User: Which surface of the target, a YbjN domain-containing protein, does this 73-residue minibinder cover?

Target: METFAEVRKHIMDLYELRIDEPFIISFEYPIADNDRRQSIFLAELETADGRRVLRVETPVAPLSDLDAEKCLRINLTQRVGYIAVGDLEGVPYIKMCENLPYAFVGEEELDYTIRNVATTADKMEQFLEPGEDIA

Starting binder: NLSESEREEMKAELQYNIDLFKKIQGISKSELEVSDELMERLVDFFAEDDDDNDLAVFAFYLLILYKKQKAKQ

Co-folded model of the target and the binder:
């Protein structure tokens, strides 16, 4: 896929869009082993020299009082994507992110990236839910 | 379900990853404790897991556990 319009068309074949703007779309990703859904955001970014990059984002949890340095150190264990902090409706949130240069955006690569960030974020969220405690 | 030997092998792997987490985070051995009971539940949670980011998922869990244990001190 070479344009955001082509990315949008691919996503619309699979999901119902909730946000649908020229360079930002969002949808709900179904988690396969339950009825939970993970919000996914796709945006087009541009580098200083005009290269286009597709950003995949999903919220994980409010930052709250978690130690931000310790959160950043977790990125050293990531195979795909990274965690970052950004605002979600005015609240600092931990987000799972990945950046894809458009030259390498294939349907399979995008679908894998979406599934990977969605399932990783969902697993991390489970540790913060009172009814889903492991211990 | 895992066999008893498979569970022990997985506990060893999880313990290695706990030690790695402490090293990456610069925390001492005694600052984070994982009980035998908690280890059994962690084995159950990761037993069918083959995702590329499971190390990071576990590290995030350990961060939350660490914060929770420090708050009780």
């Amino acid at each position: 896929m070479e344009t955001f319009a082509e990315v949008r068309k691919h996503i619309m074949d699979l999901y119902e869009l909730r946000i649908d703007e020229p360079f930002i779309i969002s949808f709900e990703y179904p988690i396969a082993d339950n009825d939970r859904r993970q919000s996914i955001f796709l945006a087009e970014l541009e580098t200083a020299d005009g290269r286009r990059v597709l950003r995949v984002e999903t919220p994980v949890a409010p930052l709250s009082d978690l130690d931000a340095e310790k959160c950043l150190r977790i990125n050293l264990t990531q195979r795909v994507g990274y965690i970052a902090v950004g605002d979600l409706e005015g609240v600092p949130y931990i987000k799972m992110c990945e950046n894809l240069p458009y030259a390498f955006v294939g349907e399979e690569e995008l679908d894998y990236t979406i599934r990977n960030v969605a399932t990783t974020a969902d697993k991390m969220e489970q540790f913060l839910e009172p009814g889903e405690d492991i211990a | 379900n895992l066999s008893e030997s498979e569970r022990e092998e997985m506990k060893a792997e999880l313990q290695y990853n706990i030690d790695l987490f402490k090293k990456i985070q610069g925390i001492s051995k005694s600052e984070l404790e994982v009980s035998d009971e908690l280890m059994e539940r962690l084995v159950d949670f990761f037993a069918e897991d083959d995702d590329d980011n499971d190390l990071a998922v576990f590290a995030f869990y350990l961060l939350i556990l660490y914060k929770k244990q420090k708050a009780k001190q």

Reply: It covers a mostly helical face, where the target's Leu66, Ile74, Met124, Phe127 and Leu128 form a hydrophobic patch bordered by Lys70, Arg73 and Lys123. The binder's third helix lies across it, flanked by contacts from the first two helices and the acidic loop that precedes the third. All structures and binding outcomes here are computed predictions, not measurements.

User: How does a candidate with the binder mutations I24M, F45A and K67L fare?

Reply: Predicted binding is essentially unchanged, so the starting design remains the parent, the best design so far. Binder Met24 keeps a backbone hydrogen bond to target Arg73, while Ala45 gives up contact with target Phe127. Leucine at 67 trades a salt bridge to target Asp65 for packing against neighboring Leu66.

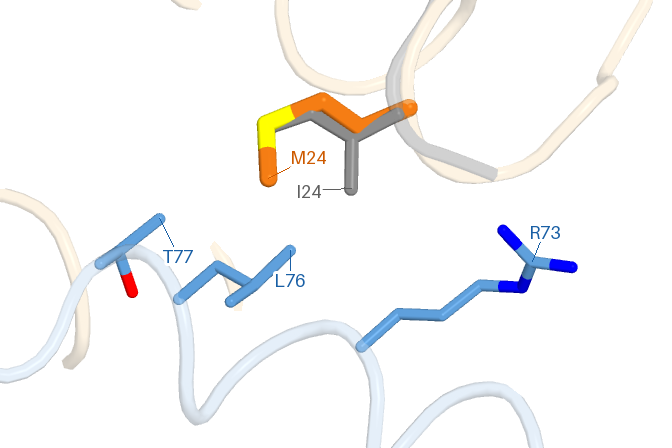
I24M beside target Arg73, Leu76 and Thr77, with the old side chain gray, the new one orange and target residues blue. Only one of the repeated predictions is pictured each time, with dashes for its possible hydrogen bonds; the text follows the consensus of the predictions, so the two can differ.

User: What about D51Q, A59Y and F60L?

Reply: This candidate comes out behind in the prediction, with no reliable placement on the target. In the parent, Asp51 pairs with target Lys123, while the third helix's Ala59 and Phe60 meet the hydrophobic patch. Lost charge, crowding at 59 or poorer filling at 60 could each contribute.

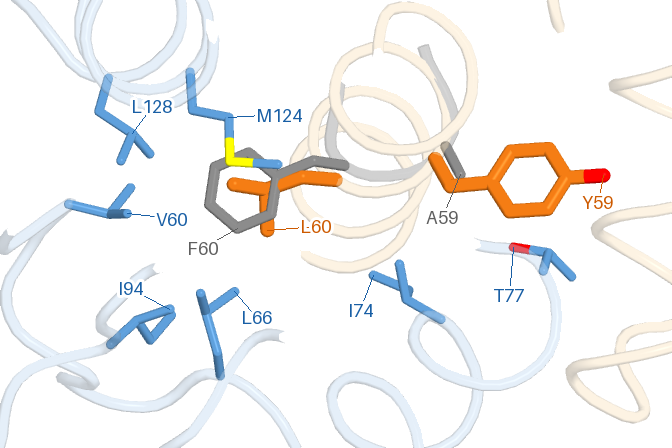
F60L and A59Y near target Leu66, Ile74, Met124 and Leu128.

User: And R41H, D52N and L63K?

Reply: Predicted binding is sharply reduced, and the binder's position is uncertain. The parent's Arg41 and Asp52 hydrogen-bond to target Ile134 and Tyr112, respectively, and its Leu63 rests against target Lys70, Cys71 and Ile74. Putting a positive charge into that packing, beside another lysine, is a plausible cost.

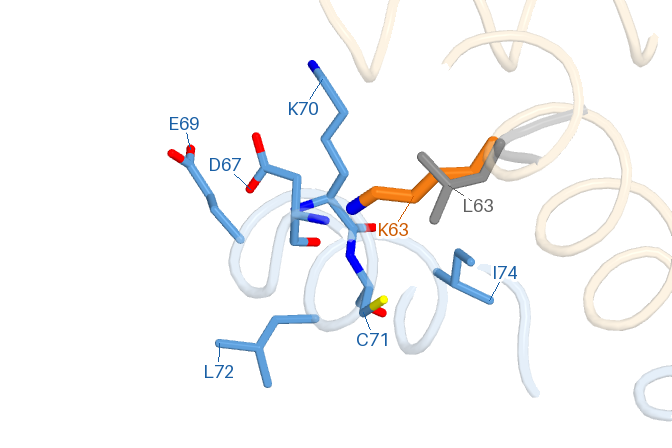
L63K, overlaid on the parent's pose, with target Lys70, Cys71 and Ile74.

User: What do A59S and K67G do?

Reply: The candidate is about level with the parent in silico and is not kept. Serine still fits against target Ile74, while glycine removes the salt bridge to target Asp65. That bridge has again gone without an evident penalty, suggesting it contributes little.

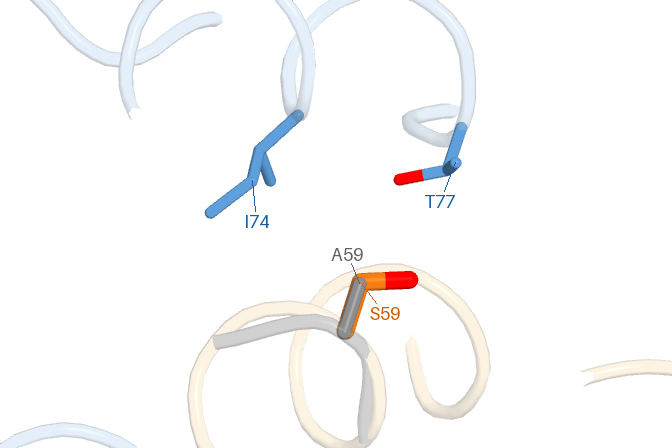
A59S beside target Ile74 and Thr77.

User: How about Q25D with V57W?

Reply: This is expected to be a much weaker binder, and no dependable complex emerges. The parent's Gln25 hydrogen-bonds to target Lys70, and its Val57 nestles among target Thr120, Lys123 and Phe127. Tryptophan may be too large there, though its effect cannot be separated from the aspartate's.

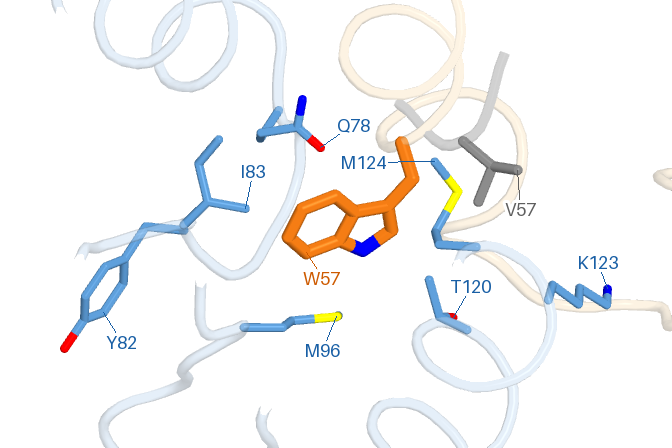
V57W among target Thr120, Lys123 and Met124.

User: What happens with L55P and K67Q?

Reply: Predicted binding is improved, making this the new parent. Near the start of the third helix, where proline is often tolerated, position 55 shifts its contact from target Thr77 to Arg79. Binder Gln67 replaces the salt bridge with hydrogen bonds to the backbone of target Asp65 and Asp67, and lies against Leu66 between them. Either mutation could account for the gain.

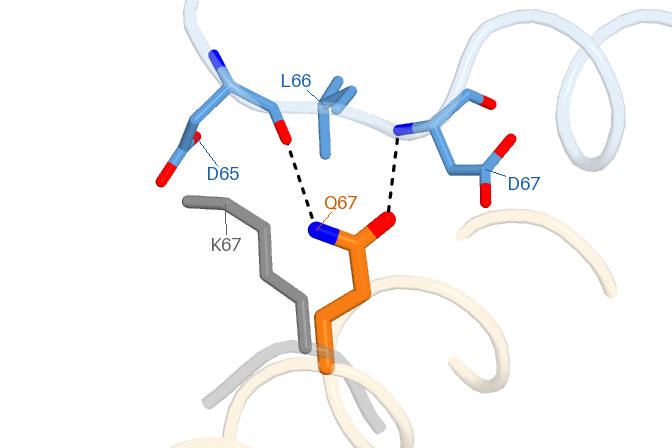
K67Q alongside target Asp65, Leu66 and Asp67.

User: And L38I, A56M and I64L on that parent?

Reply: The candidate comes out ahead in the prediction, and all three mutations carry forward. Where binder Ala56 meets only target Gln78, methionine also reaches target Tyr82, Ile83, Met96 and Met124. Its flexible, nonpolar chain seems to fill a pocket that alanine leaves empty. Credit may be shared, since binder Leu64 adds contact with target Leu66, although Ile38 only grazes target Ile134.

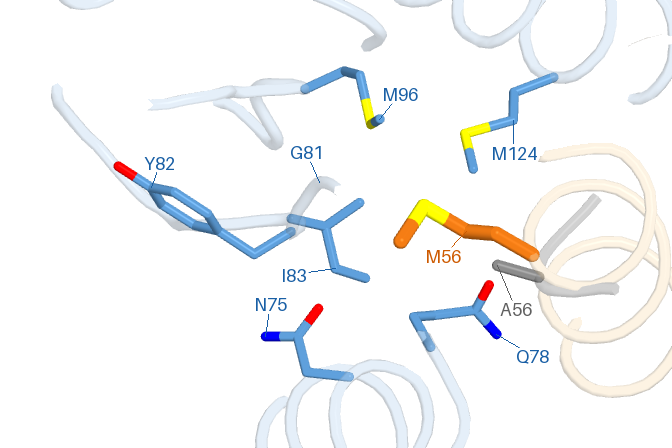
A56M with target Gln78, Tyr82, Ile83, Met96 and Met124.

User: What follows from D51E, P55T, V57L and L64Y?

Reply: This combination badly underperforms in silico and has no trustworthy pose. The parent's Asp51 pairs with target Arg115 and Lys123, while its Pro55 makes little contact. Binder Val57 and Leu64 both sit against target Phe127, so enlarging them together may keep the helix from seating.

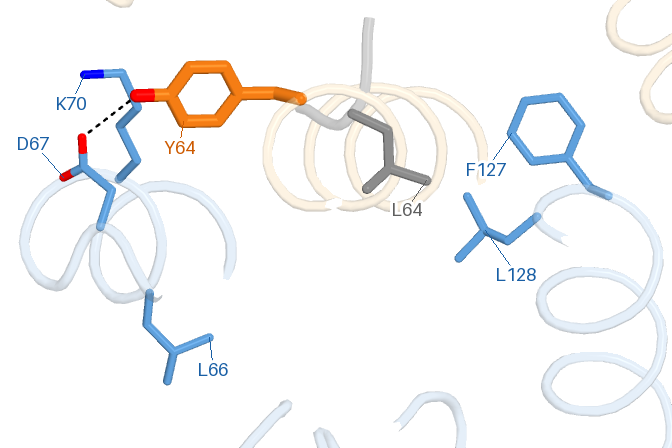
L64Y near target Leu66, Phe127 and Leu128.

User: How do I24E and V57N compare?

Reply: They fall far behind the parent in the prediction, leaving the new contacts uncertain. Binder Ile24 normally leans on target Arg73 and Thr77, and Val57 on the target helix bearing Phe127. Both replacements are polar and probably costly to shield from water.

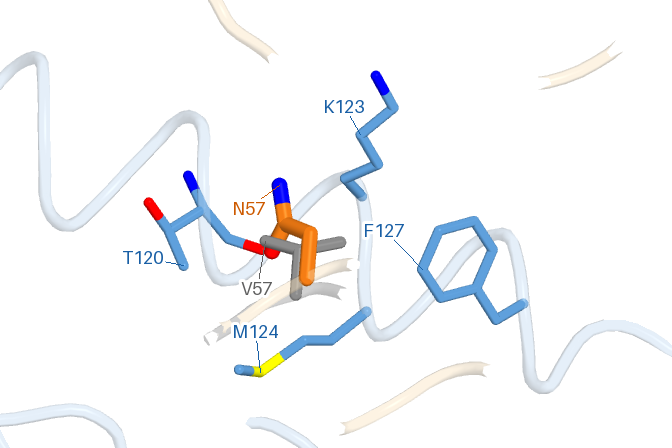
V57N among target Thr120, Lys123, Met124 and Phe127.

User: What about D52V and M56W?

Reply: Predicted binding is reduced. Tryptophan contacts the pocket broadly, including target Tyr82, Ile83 and Met96, but not Met124. Valine loses the hydrogen bond to target Tyr112, and binder Arg41 and Phe45 lose packing too. The larger ring may gain local contact at the second helix's expense.

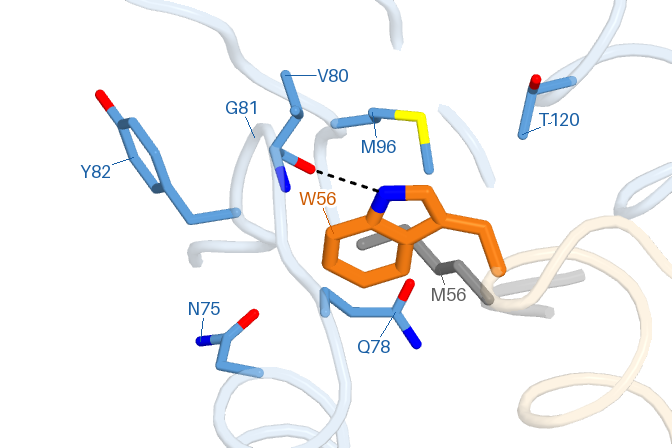
M56W beside target Gln78, Val80, Tyr82 and Met96.

User: And D49Q, D51H, M56K and A59V?

Reply: A far weaker binder is expected, with no well-defined complex. The mutations remove loop acids that pair with target Lys123 and Arg115, add bulk beside target Ile74, and put a charge where methionine occupies a largely nonpolar pocket. Any of these might hurt.

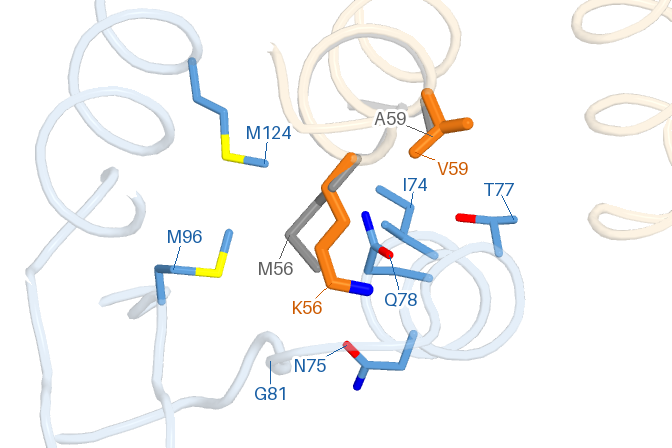
M56K and A59V near target Ile74, Gln78, Met96 and Met124.

User: What does I24E do alongside I27W?

Reply: The pair strongly underperforms in silico, and its placement is unresolved. The parent's Ile27, in a loop, only brushes target Lys70. Both candidates carrying Glu24 fare poorly, hinting that nonpolar packing matters more here than an acid near target Arg73, though neither isolates it.

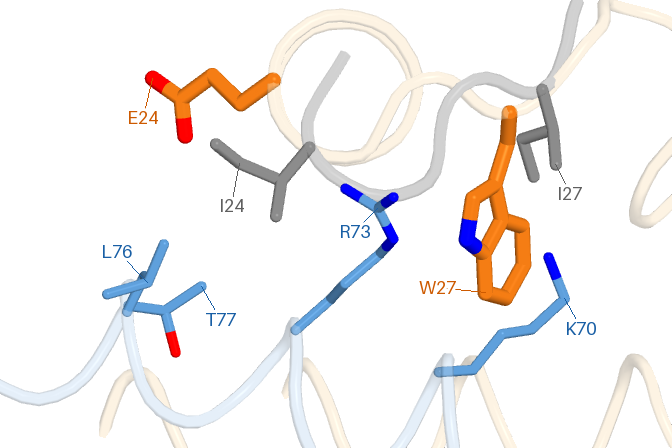
I24E and I27W with target Lys70, Arg73, Leu76 and Thr77.

User: How about M56W, Y61L and Q67V?

Reply: Predicted binding is greatly reduced, without a credible pose. Leucine removes the binder ring that lies against target Phe127, Ile134 and Ala135, and valine cannot make glutamine's side-chain hydrogen bonds. Those losses may compound a poor tryptophan fit at 56.

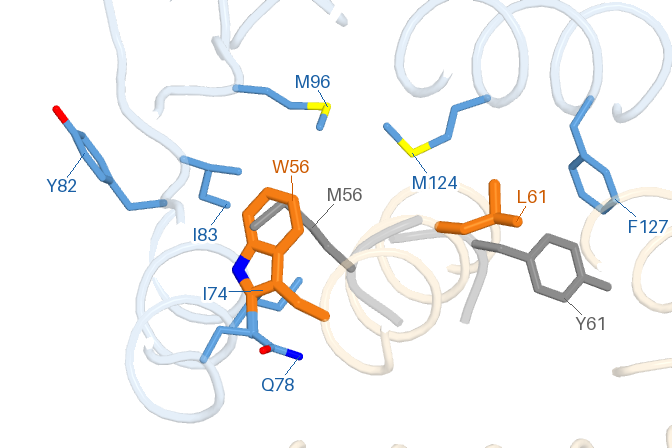
M56W and Y61L near target Tyr82, Met96, Met124 and Phe127.

User: What comes of D50P, D51N, Y61F and K72A?

Reply: This candidate outperforms the parent in silico and takes its place. Binder Asn51 gives up aspartate's salt bridges but keeps a hydrogen bond to target Thr119 and meets Asn116 nearby. Binder Asp49 switches its salt bridge from target Lys123 to Arg115. The binder's Phe61 preserves the ring packing, Pro50 makes only glancing contact, and Ala72 has no stable partner. A better-seated loop may explain the gain, but no mutation is isolated.

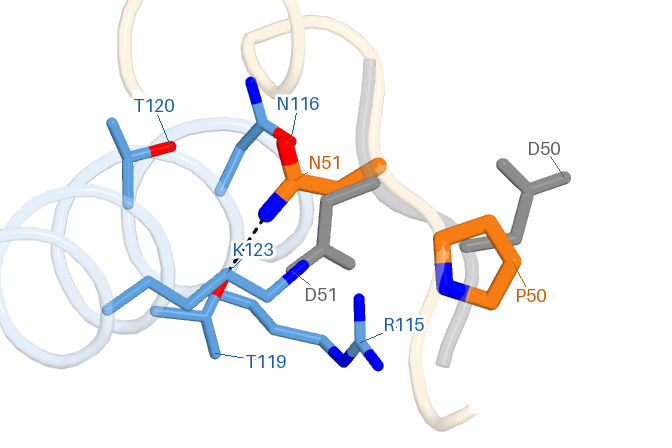
D51N and D50P beside target Arg115, Asn116, Thr119 and Lys123.

User: And R41G, D49E, N51M and A59S?

Reply: Predicted binding is about the same, so the parent stays. Glutamate retains the bridge to target Arg115, methionine lies along target Arg115, Asn116 and Thr119, and serine adds a hydrogen bond to target Thr77. Glycine nearly abandons target Ile134. The effects may be small or may cancel.

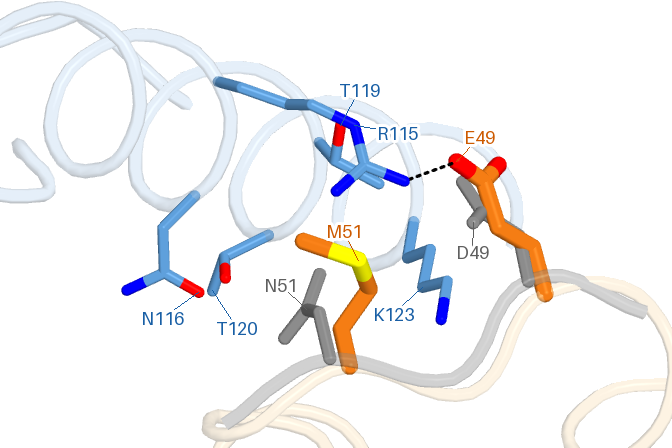
N51M and D49E with target Arg115, Asn116, Thr119 and Lys123.

User: What about F45Y, N51D and N53S?

Reply: They come out behind in the prediction. Binder Phe45 touches target Lys123, Gln126, Phe127 and Ile134, whereas tyrosine keeps only Phe127. Serine hydrogen-bonds to target Thr120 instead of the Val80 backbone. Binder Asp51 regains a bridge to target Lys123, but Asp49 loses its own to target Arg115, so the restored charge may bring no net benefit.

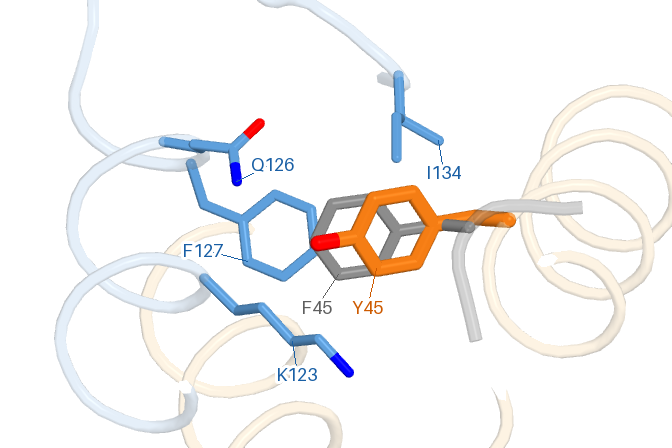
F45Y near target Lys123, Gln126, Phe127 and Ile134.

User: How do Q25D, R41Y and L63W fare?

Reply: The candidate is expected to be a much weaker binder. Aspartate forms a salt bridge with target Arg73, but binder Ile24 loses its hold on target Arg73 and Leu76. Tryptophan leaves target Ile74 for Leu66 and Asp67, and tyrosine meets target Phe127 instead of Ile134. The new contacts apparently fail to repay the lost ones.

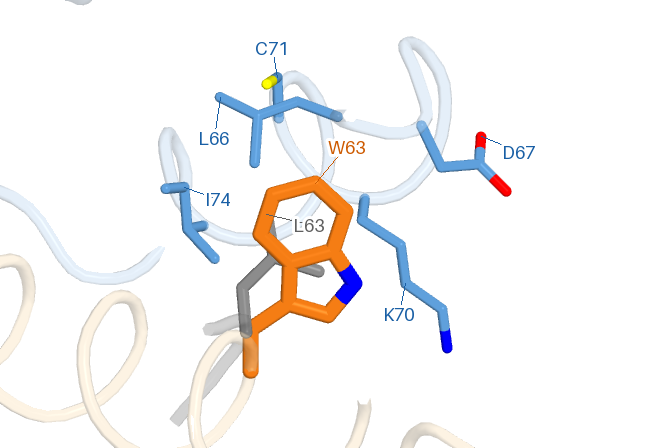
L63W among target Leu66, Asp67, Lys70, Cys71 and Ile74.

User: And R41M, N53Y, L64E and L65F?

Reply: Predicted binding drops steeply, and the arrangement is too uncertain to read. The parent's Asn53 hydrogen-bonds to the backbone of target Val80, where tyrosine may not fit, and its Leu64 covers target Phe127 and Leu128, unlikely partners for glutamate. Binder positions 41 and 65 touch only the target's tail.

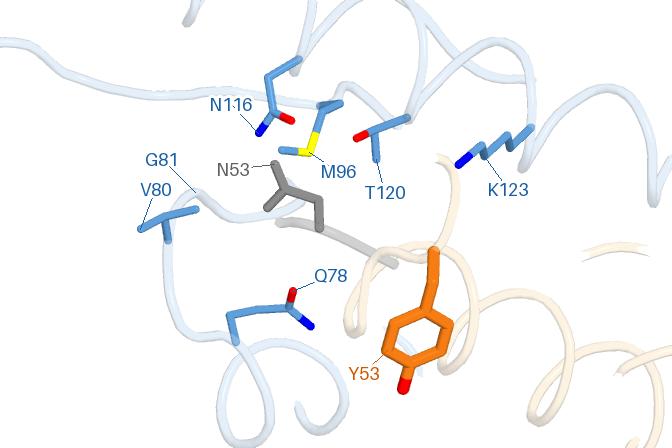
N53Y, superimposed on the parent's pose, with target Val80, Asn116 and Thr120.

User: What do F45V, D49R and Y66R give?

Reply: They trail far behind in the prediction, with no convincing pose. Arginine replaces both the acid paired with target Arg115 and the ring against target Lys70, so repulsion is plausible. Valine may lose packing, although the earlier neutral candidate containing F45A cautions against blaming its size alone.

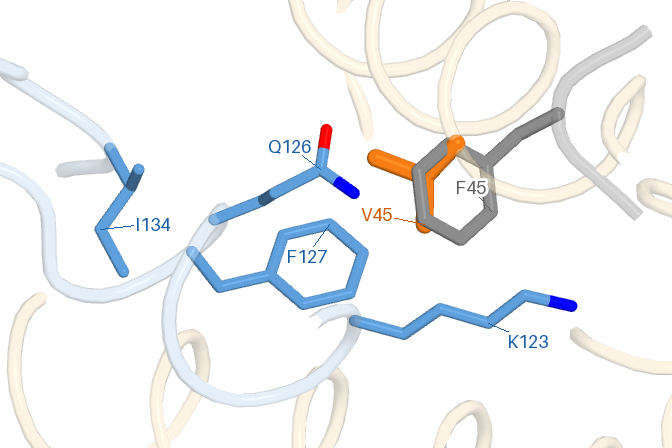
F45V beside target Lys123, Gln126, Phe127 and Ile134.

User: Which design is best overall?

Reply: The one carrying L38I, D50P, D51N, L55P, A56M, Y61F, I64L, K67Q and K72A. It comes out far ahead of the start in the prediction, with a confidently modelled interface.

Final binder: NLSESEREEMKAELQYNIDLFKKIQGISKSELEVSDEIMERLVDFFAEDPNDNDPMVFAFFLLLLYQKQKAAQ

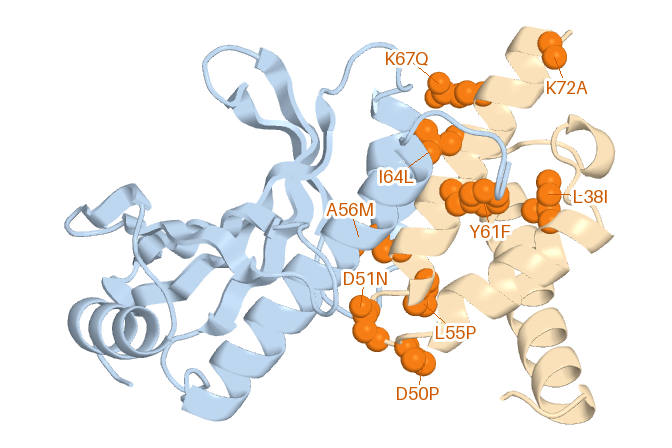
The final complex, with the target pale blue, the binder pale orange and side chains that differ from the start as orange spheres.

User: So what does this target want from a binder?

Reply: The predictions favor a closely fitted hydrophobic face on the binder's third helix: flexible Met56 in the pocket, compact Val57, a small residue at 59, aromatic rings at 60 and 61, and leucines at 63 and 64. Around it, they favor a nonpolar side chain at 24 and hydrogen bonds from binder Gln25, Asn53 and Gln67 to the target backbone. Acids at 49, 52 and 54 suit target Arg115, Tyr112 and Lys123, respectively. Binder Phe45 adds packing, while positions 41, 51 and 67 appear to allow some variety.

They disfavor candidates that put charged or polar groups in the main hydrophobic contacts, enlarge 56, 57, 59 or 63 further, or bring positive charge to the target's basic rim. Because the mutations always come in groups, each single-position preference remains an inference.